The target is a YchJ-like middle NTF2-like domain-containing protein from Flavobacteriaceae.

Target sequence: MECPCGSEHKLADCCMPFLQGSQYPTTAEALMRSRYTAYVVANAKYLIDTTHPRTRHLYSKKSILQWASENQWLRLEIESASALQIVFRAYFKDAKGQDHQHYENSTFEFLGEKLYYVSGTFEE

Starting nanobody, numbered sequentially along the chain: QVQLVESGGGLVQAGGSLRLSCTASGYTFSKSIVAWYRQAPGKERELVAAIVGYFLINYADSVKGRFTISRDNTKNTVSLQMDSLKPEDTAVYYCNAFDSKYKKGNGGHFWGQGTQVTVSS

Predicted structure:
């Protein structure tokens, strides 16, 4: 099965090791792709655990789970990638069948040796 | 220069309602996370409510069902409707915008000066 993140690799060889906790992403792009896949599979715990402790309180596991579960995730497009910043669009269909896109300019930070999602801005 | 200005605080009896408002200048609320925090005397500042992106809303457990955060992008304002107020809600309430692209100096946060809410028994 291909990975939902759009990497053209199998899920088992792409995001699944990260979601299962056997490996940890070492680049912002890998971390962001694994977090997108976590939305597709409604893994809210992974999304909270990969959010930087200084911003983690801004996010609700329950709200993330509800949003991830209510939508049909269609694809991920990465528009630019750097060491600590990823610009992307995620395309999804809501419960009423309407198409949407989520734009985000995401920021990442190290805490020790691990890279974490901090937050982003949501308009171009 | 970014400025956040709160209004709508005051004195109210328990069971009453207040609506706080926050208007931004020099920054557009729709771009970032927007939130209300509060700080009671002798306590640490705590998150009350946040709007994260378009769809995610987070409330502190102590205010769920009583408080409602909303954003009006046409007026560049964030509001906090506070119903069924209790004496324990007495605090200074702060409007906040968080933009993770800003430099470490402010940690990415922009704060208003705060508005006092006092709930009498």
């Amino acid at each position: 099965m291909e990975c939902p993140c759009g990497s053209e690799h199998k899920l088992a060889d792409c995001c699944m090791p990260f979601l299962q906790g056997s490996q940890y992403p070492t680049t912002a792009e890998a971390l962001m792709r694994s977090r997108y896949t976590a939305y597709v599979v409604a893994n809210a715990k992974y999304l909270i655990d990969t959010t930087h402790p200084r911003t983690r309180h801004l996010y609700s596991k329950k709200s993330i789970l509800q949003w991830a579960s209510e939508n049909q995730w269609l694809r991920l497009e990465i528009e630019s990638a750097s060491a600590l910043q990823i610009v992307f669009r995620a395309y999804f269909k809501d419960a009423k069948g309407q198409d949407h896109q989520h734009y985000e300019n995401s920021t990442f930070e190290f805490l020790g040796e691990k890279l974490y999602y901090v937050s982003g801005t949501f308009e171009e | 220069q970014v400025q956040l200005v709160e209004s709508g605080g005051g004195l109210v009896q328990a069971g009453g309602s207040l609506r706080l408002s926050c208007t931004a200048s020099g920054y557009t609320f729709s771009k970032s996370i927007v939130a209300w925090y509060r700080q009671a005397p002798g306590k640490e500042r705590e998150l009350v409510a946040a709007i994260v992106g378009y769809f995610l809303i987070n409330y502190a457990d102590s205010v769920k069902g009583r408080f409602t955060i909303s954003r009006d992008n046409t007026k560049n304002t964030v509001s906090l409707q506070m119903d069924s107020l209790k004496p324990e809600d007495t605090a200074v309430y702060y409007c906040n915008a968080f933009d993770s692209k800003y430099k470490k100096g402010n940690g990415g946060h922009f704060w208003g000066q705060g508005t006092q809410v006092t709930v009498s028994s």

All structures and outcomes described here are model predictions, and none was tested in the lab.

The first design, N58P in the nanobody's CDR2, was a large predicted loss. N58 had hydrogen-bonded to the backbone of the target's H57 and rested against its S60, whereas the variant could not be placed reliably. Proline cannot donate a hydrogen bond and restricts the backbone, and either may have mattered.

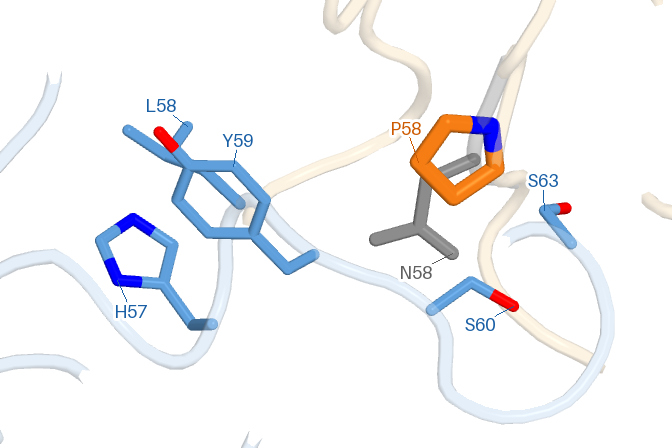
N58P overlaid on the parent pose near target H57, L58 and S60, with the old side chain gray, the new one orange and target residues blue. Each close-up shows one of several predicted models, with close polar atoms joined by dashes; the text counts only contacts that most of the models share.

I33V+V52L scored far above the starting nanobody. In CDR1, V33 kept isoleucine's contact with target L58 and added F122. In CDR2, L52 reached target L58 as well as Y59, which valine had already touched. The binder's N58 also gained a hydrogen bond to target S60, although L56 lost target W67. The two replacements probably fitted this hydrophobic patch better, but their contributions could not be separated. This design became the parent sequence.

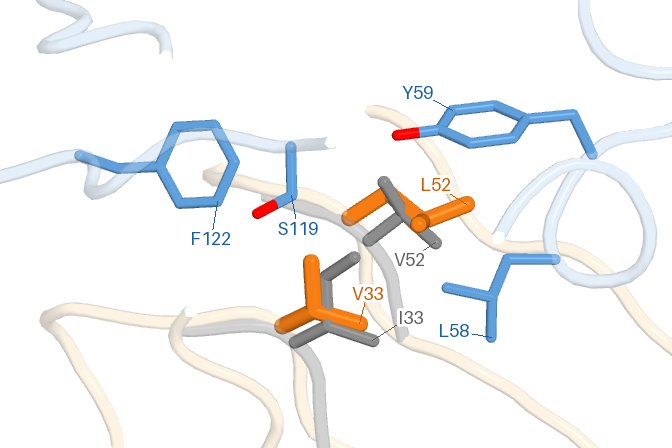
I33V+V52L beside target L58, Y59 and F122.

With S100M in CDR3, the nanobody was expected to be a much weaker binder. Serine had hydrogen-bonded to target T107 and S119, and the methionine variant had no dependable binding mode. A longer, nonpolar side chain presumably could not stand in for the hydroxyl at this polar site.

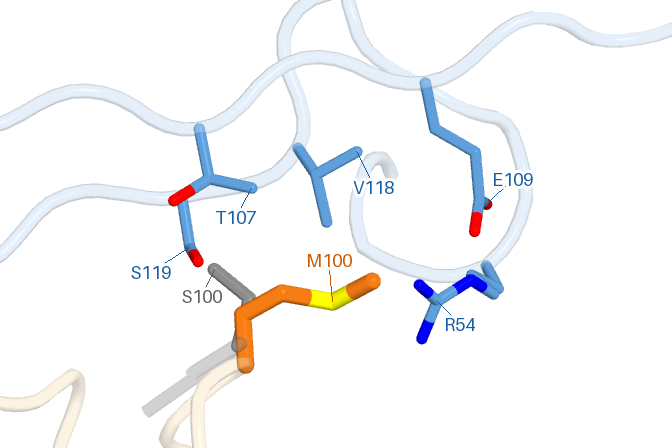
S100M near target R54, T107, E109 and S119.

S32V+F55V+L56Y underperformed the parent sequence in silico by a wide margin. Position 32 only grazed the target with either residue. F55 had lain against target W67, F92 and H100, of which valine kept only W67, while Y56 added target I64 to leucine's contacts. The binder's S30 and K31 also let go of target E123. Lost aromatic packing was one plausible cause among several.

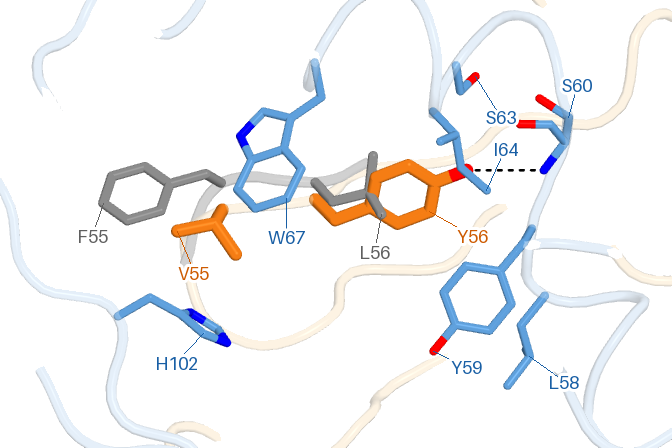
F55V and L56Y near target Y59, S63, I64 and W67.

A large predicted loss came with S30Y+K31H+F55L. In CDR1, S30 had hydrogen-bonded to target E123, and K31 had leaned on E123 while pairing its backbone with F122. Those residues and the aromatic F55 changed at once, and no reliable complex emerged to show which mattered.

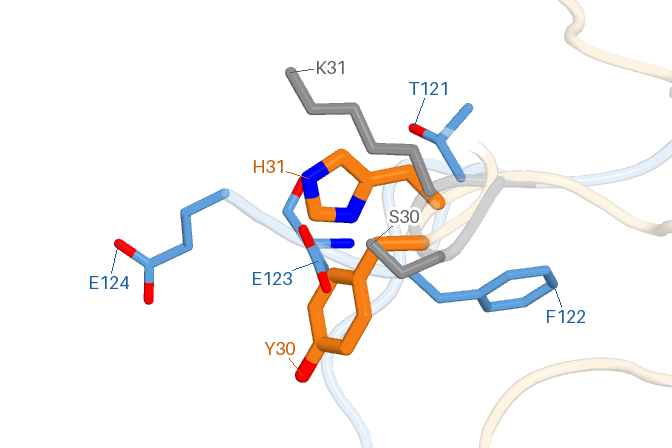
S30Y and K31H overlaid on the parent pose near target F122 and E123.

S30V+A50V+I57Q scored far below the parent sequence, and its placement was uncertain. Valine lacks the hydroxyl with which S30 had bonded to target E123. In CDR2, A50 and I57 had only brushed target L58 and S63, respectively, so their contacts explained little.

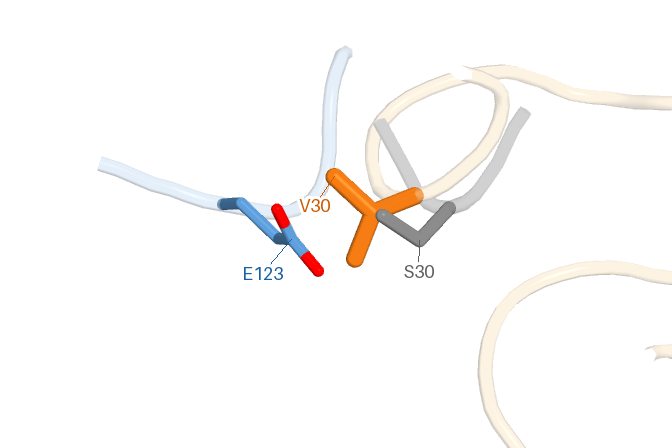
S30V overlaid on the parent pose next to target E123.

Y54F+N58F+S100D was expected to be a far weaker binder. The nanobody shifted, and F54 in CDR2 settled among target M32, Y39, F88 and Y117, where tyrosine had instead bonded to the F122 backbone. D100 traded serine's hydrogen bonds for a salt bridge with target R54. F58 merely touched target S63, giving up hydrogen bonds to S60, S63 and the L58 backbone, and the binder's K31 lost its backbone pairing. The new contacts apparently did not make up for these disruptions.

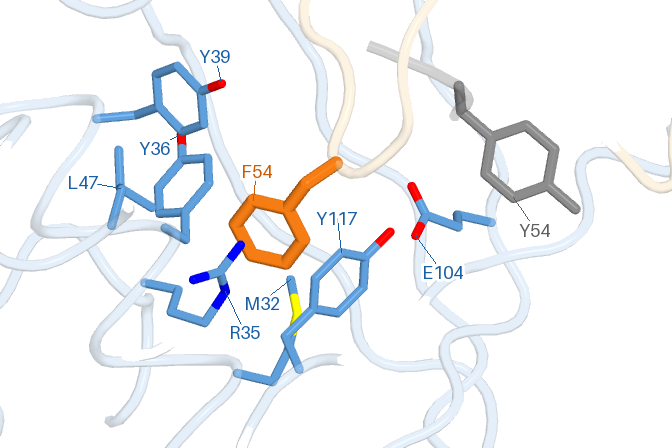
Y54F near target M32, Y39 and Y117, with the old binder overlaid on the new pose.

L52P scored about level with the parent sequence. Proline's nonpolar ring covered target L58 and Y59 as leucine had, which may explain the tolerance. Other contacts were exchanged: the binder's L56 regained target W67, for example, while N58 lost its bond to target S60. Leucine was retained.

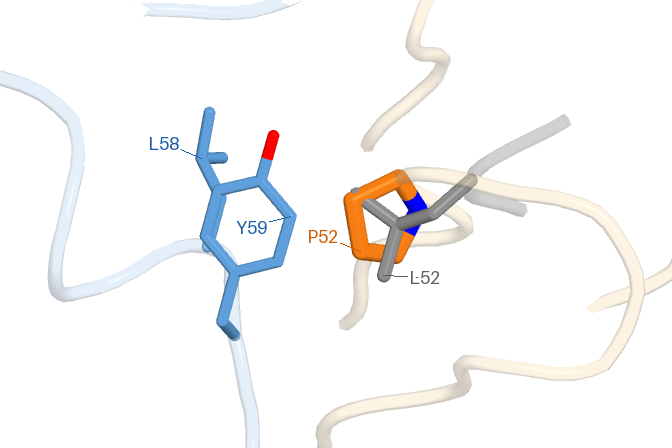
L52P against target L58 and Y59.

S100N outperformed the parent sequence in silico. Where serine had bonded to target T107 and S119, asparagine bonded to R54, T107 and E109 and touched V118. Its amide can both donate and accept hydrogen bonds, which probably suited a site holding both positive and negative charge. The binder's K103 also came to rest on target R54. This replacement was carried into the parent sequence.

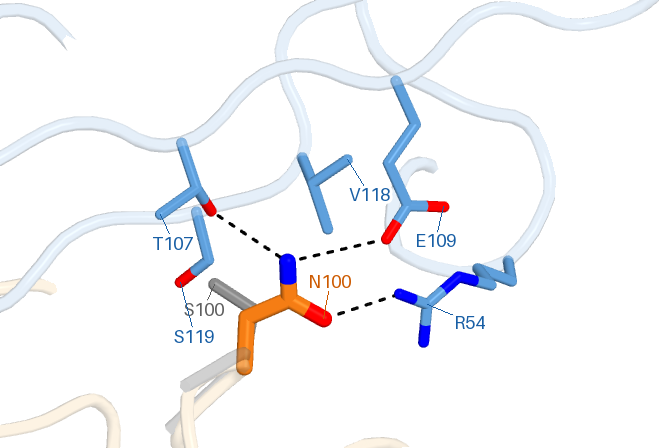
S100N among target R54, T107, E109, V118 and S119.

Y54K+N58Y+F98K brought a large predicted loss, with no trustworthy pose. Y54 had rested on target F122, and F98 in CDR3 on target T55, V118 and S119. Exchanging both rings for charged chains may have spoiled that packing, while tyrosine was unlikely to reproduce N58's hydrogen bonds.

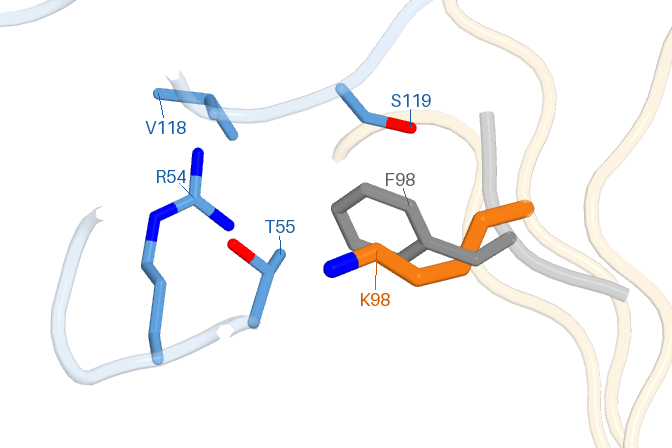
F98K overlaid on the parent pose near target T55, V118 and S119.

L52Y+F55M scored far below the parent sequence and could not be positioned with confidence. Tyrosine may have been too bulky for leucine's place against target L58 and Y59. Methionine also removed the ring that had met target W67, F92 and H100, so the cause remained open.

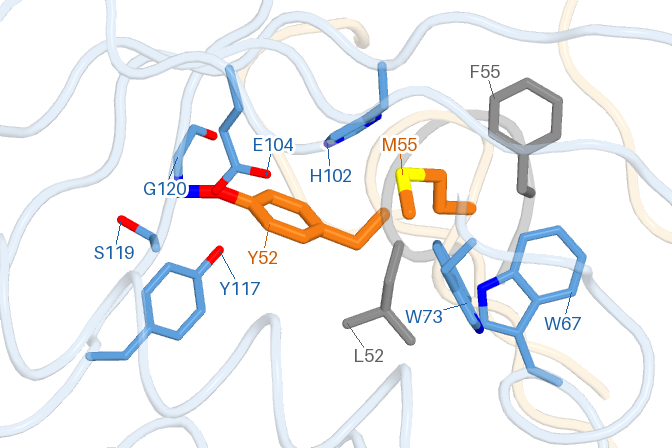
L52Y+F55M with target W67, W73, H102 and Y117.

L52G+Y54W+F55V underperformed heavily in silico. W54 lay among target Y39, W67, W73 and F88 and hydrogen-bonded to H102 and E104, a richer setting than tyrosine's contact with F122. However, G52 lost target L58 and Y59, V55 lost F92 and H100, and the binder's N58 lost its bond to S60. Stripping back two hydrophobic side chains may have outweighed anything tryptophan offered.

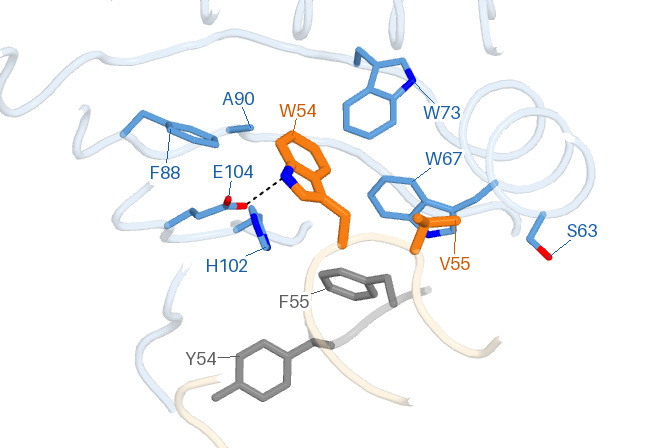
Y54W and F55V near target W67, W73, F88 and H102, with the old binder overlaid on the new pose.

For Y54W+F98Y, the result was a predicted loss. W54 again left target F122 for the largely aromatic pocket around Y39, W67, W73 and F88. Y98 added a hydrogen bond to target R54 but lost V118, and the neighboring N100 no longer bonded to target T107. The disturbance in CDR3 may have been responsible, though a cost from tryptophan could not be excluded.

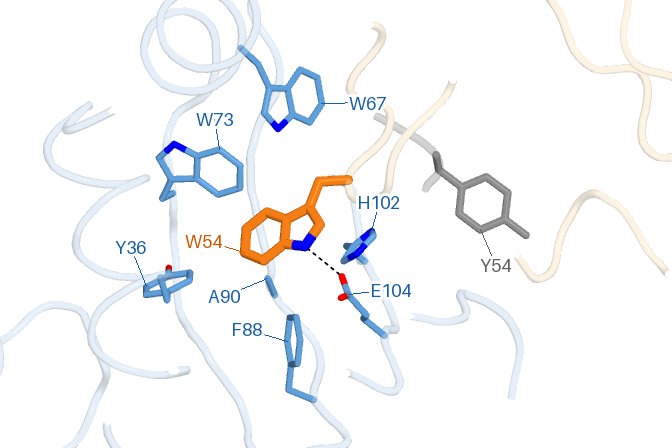
Y54W among target Y36, W67, W73 and F88, with the old binder overlaid on the new pose.

F98W+N100Q was expected to be a much weaker binder. Both replacements preserved the general chemistry but added size, and the resulting pose was unreliable. The larger ring may have crowded target T55, V118 and S119, or the longer amide may have missed asparagine's partners, R54, T107 and E109.

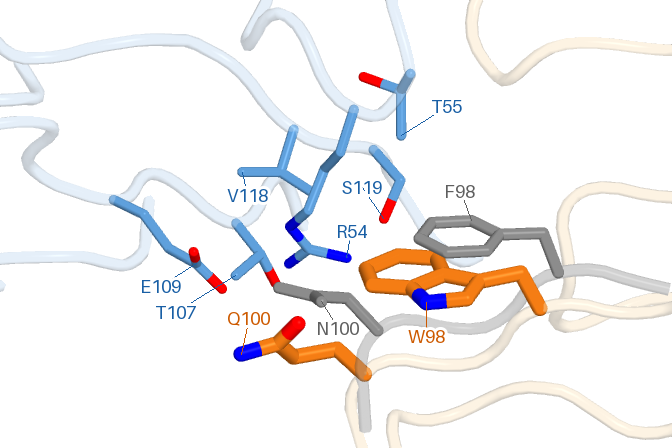
F98W+N100Q near target R54, T55, T107, E109 and V118.

V33T+G53S+L56M produced a large predicted gain. In CDR2, G53 had hardly met the target, whereas S53 hydrogen-bonded to its H102 and E104 and rested on F122. Flexible M56 kept target Y59 and W67 and exchanged S63 for the more hydrophobic Y39 and I64. The binder's unchanged Y54 left F122 for the pocket at target Y39 and W73, although F55 lost W67. T33 touched target L58 and F122 more lightly than valine had. A better-seated CDR2 was the likely explanation, but no replacement was isolated. All three entered the parent sequence.

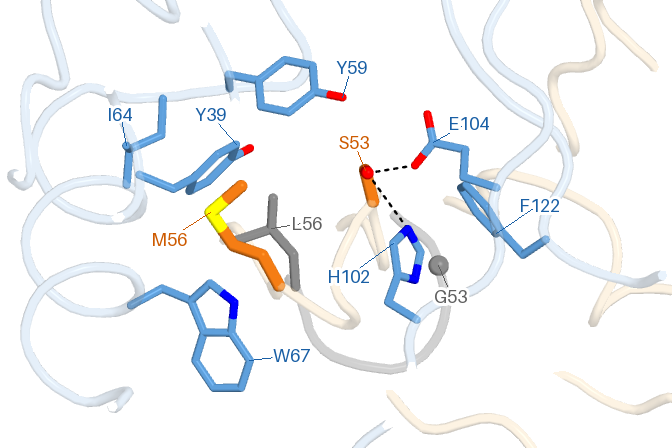
G53S and L56M with target Y39, I64, W67, H102 and E104.

L52F+D99L+N100P scored far below the parent sequence, and no credible complex was obtained. Proline removed the amide that had bonded to target R54, T107 and E109, and phenylalanine added bulk where leucine had met target L58 and Y59. Either could have hurt. In CDR3, D99 had only skimmed target T121, which gave little clue to its role.

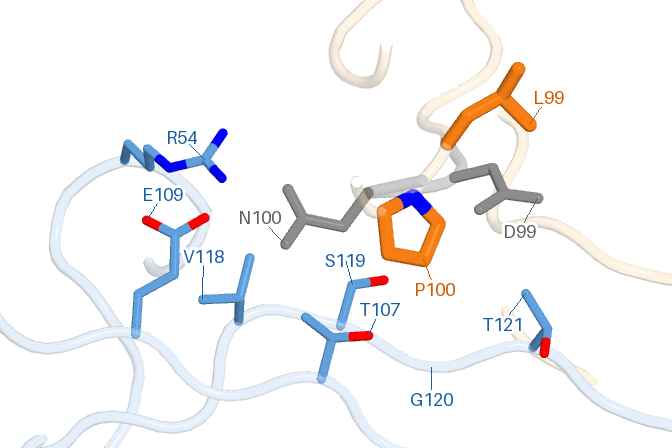
D99L and N100P near target R54, T107, E109 and T121.

K31G+F98I+N100D underperformed the parent sequence in silico. G31 kept the backbone pairing with target F122 but lost lysine's contact with E123, and I98 made only glancing contact in place of phenylalanine's packing. D100 formed a salt bridge with target R54 and a hydrogen bond to S119, but gave up the bonds to T107 and E109. Thinner packing, or a negative charge close to target E109, may have outweighed the salt bridge.

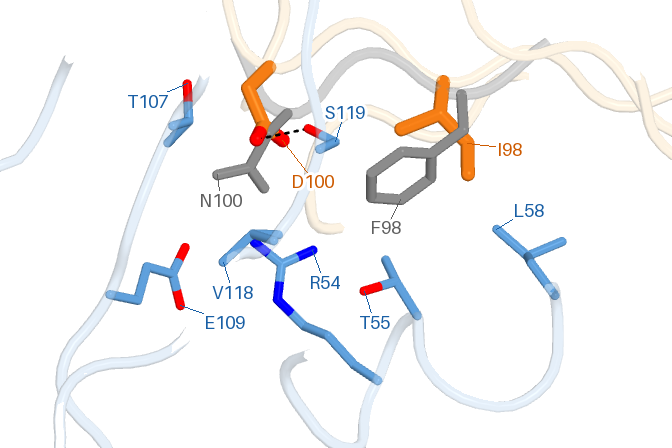
F98I and N100D near target R54, T55, E109 and S119.

The best design overall carried I33T+V52L+G53S+L56M+S100N. It scored far above the starting nanobody, and its interface was predicted with confidence.

Final sequence: QVQLVESGGGLVQAGGSLRLSCTASGYTFSKSTVAWYRQAPGKERELVAAILSYFMINYADSVKGRFTISRDNTKNTVSLQMDSLKPEDTAVYYCNAFDNKYKKGNGGHFWGQGTQVTVSS

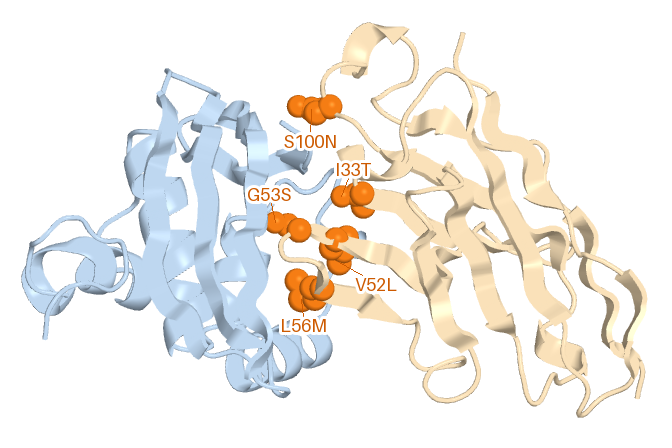
The final complex, with the target pale blue, the binder pale orange and side chains that differ from the start as orange spheres.

The predictions favored a CDR2 that combined hydrophobic packing with small polar side chains. That meant a medium-sized nonpolar residue at 52, leucine or proline, against target L58 and Y59, and serine at 53 for target H102 and E104. Y54 occupied the target's aromatic pocket, F55 met its F92, M56 reached its Y39, I64 and W67, and N58 bonded to its S60 and S63. In CDR3, the predictions favored phenylalanine at 98 over target T55, V118 and S119, and a short neutral amide at 100 between target R54, T107 and E109. The binder's S30 and K31 held target F122 and E123, while framework residues Y37 and L47, never varied, covered target H57.

The clearest changes to avoid were proline at 58 and methionine at 100, each a large predicted loss on its own. Aromatic residues or glycine at 52, aspartate at 100, and any replacement of S30, K31, Y54, F55 or F98 appeared only in designs that scored below their parents. Those were tried only in combinations, so the evidence against each was less certain.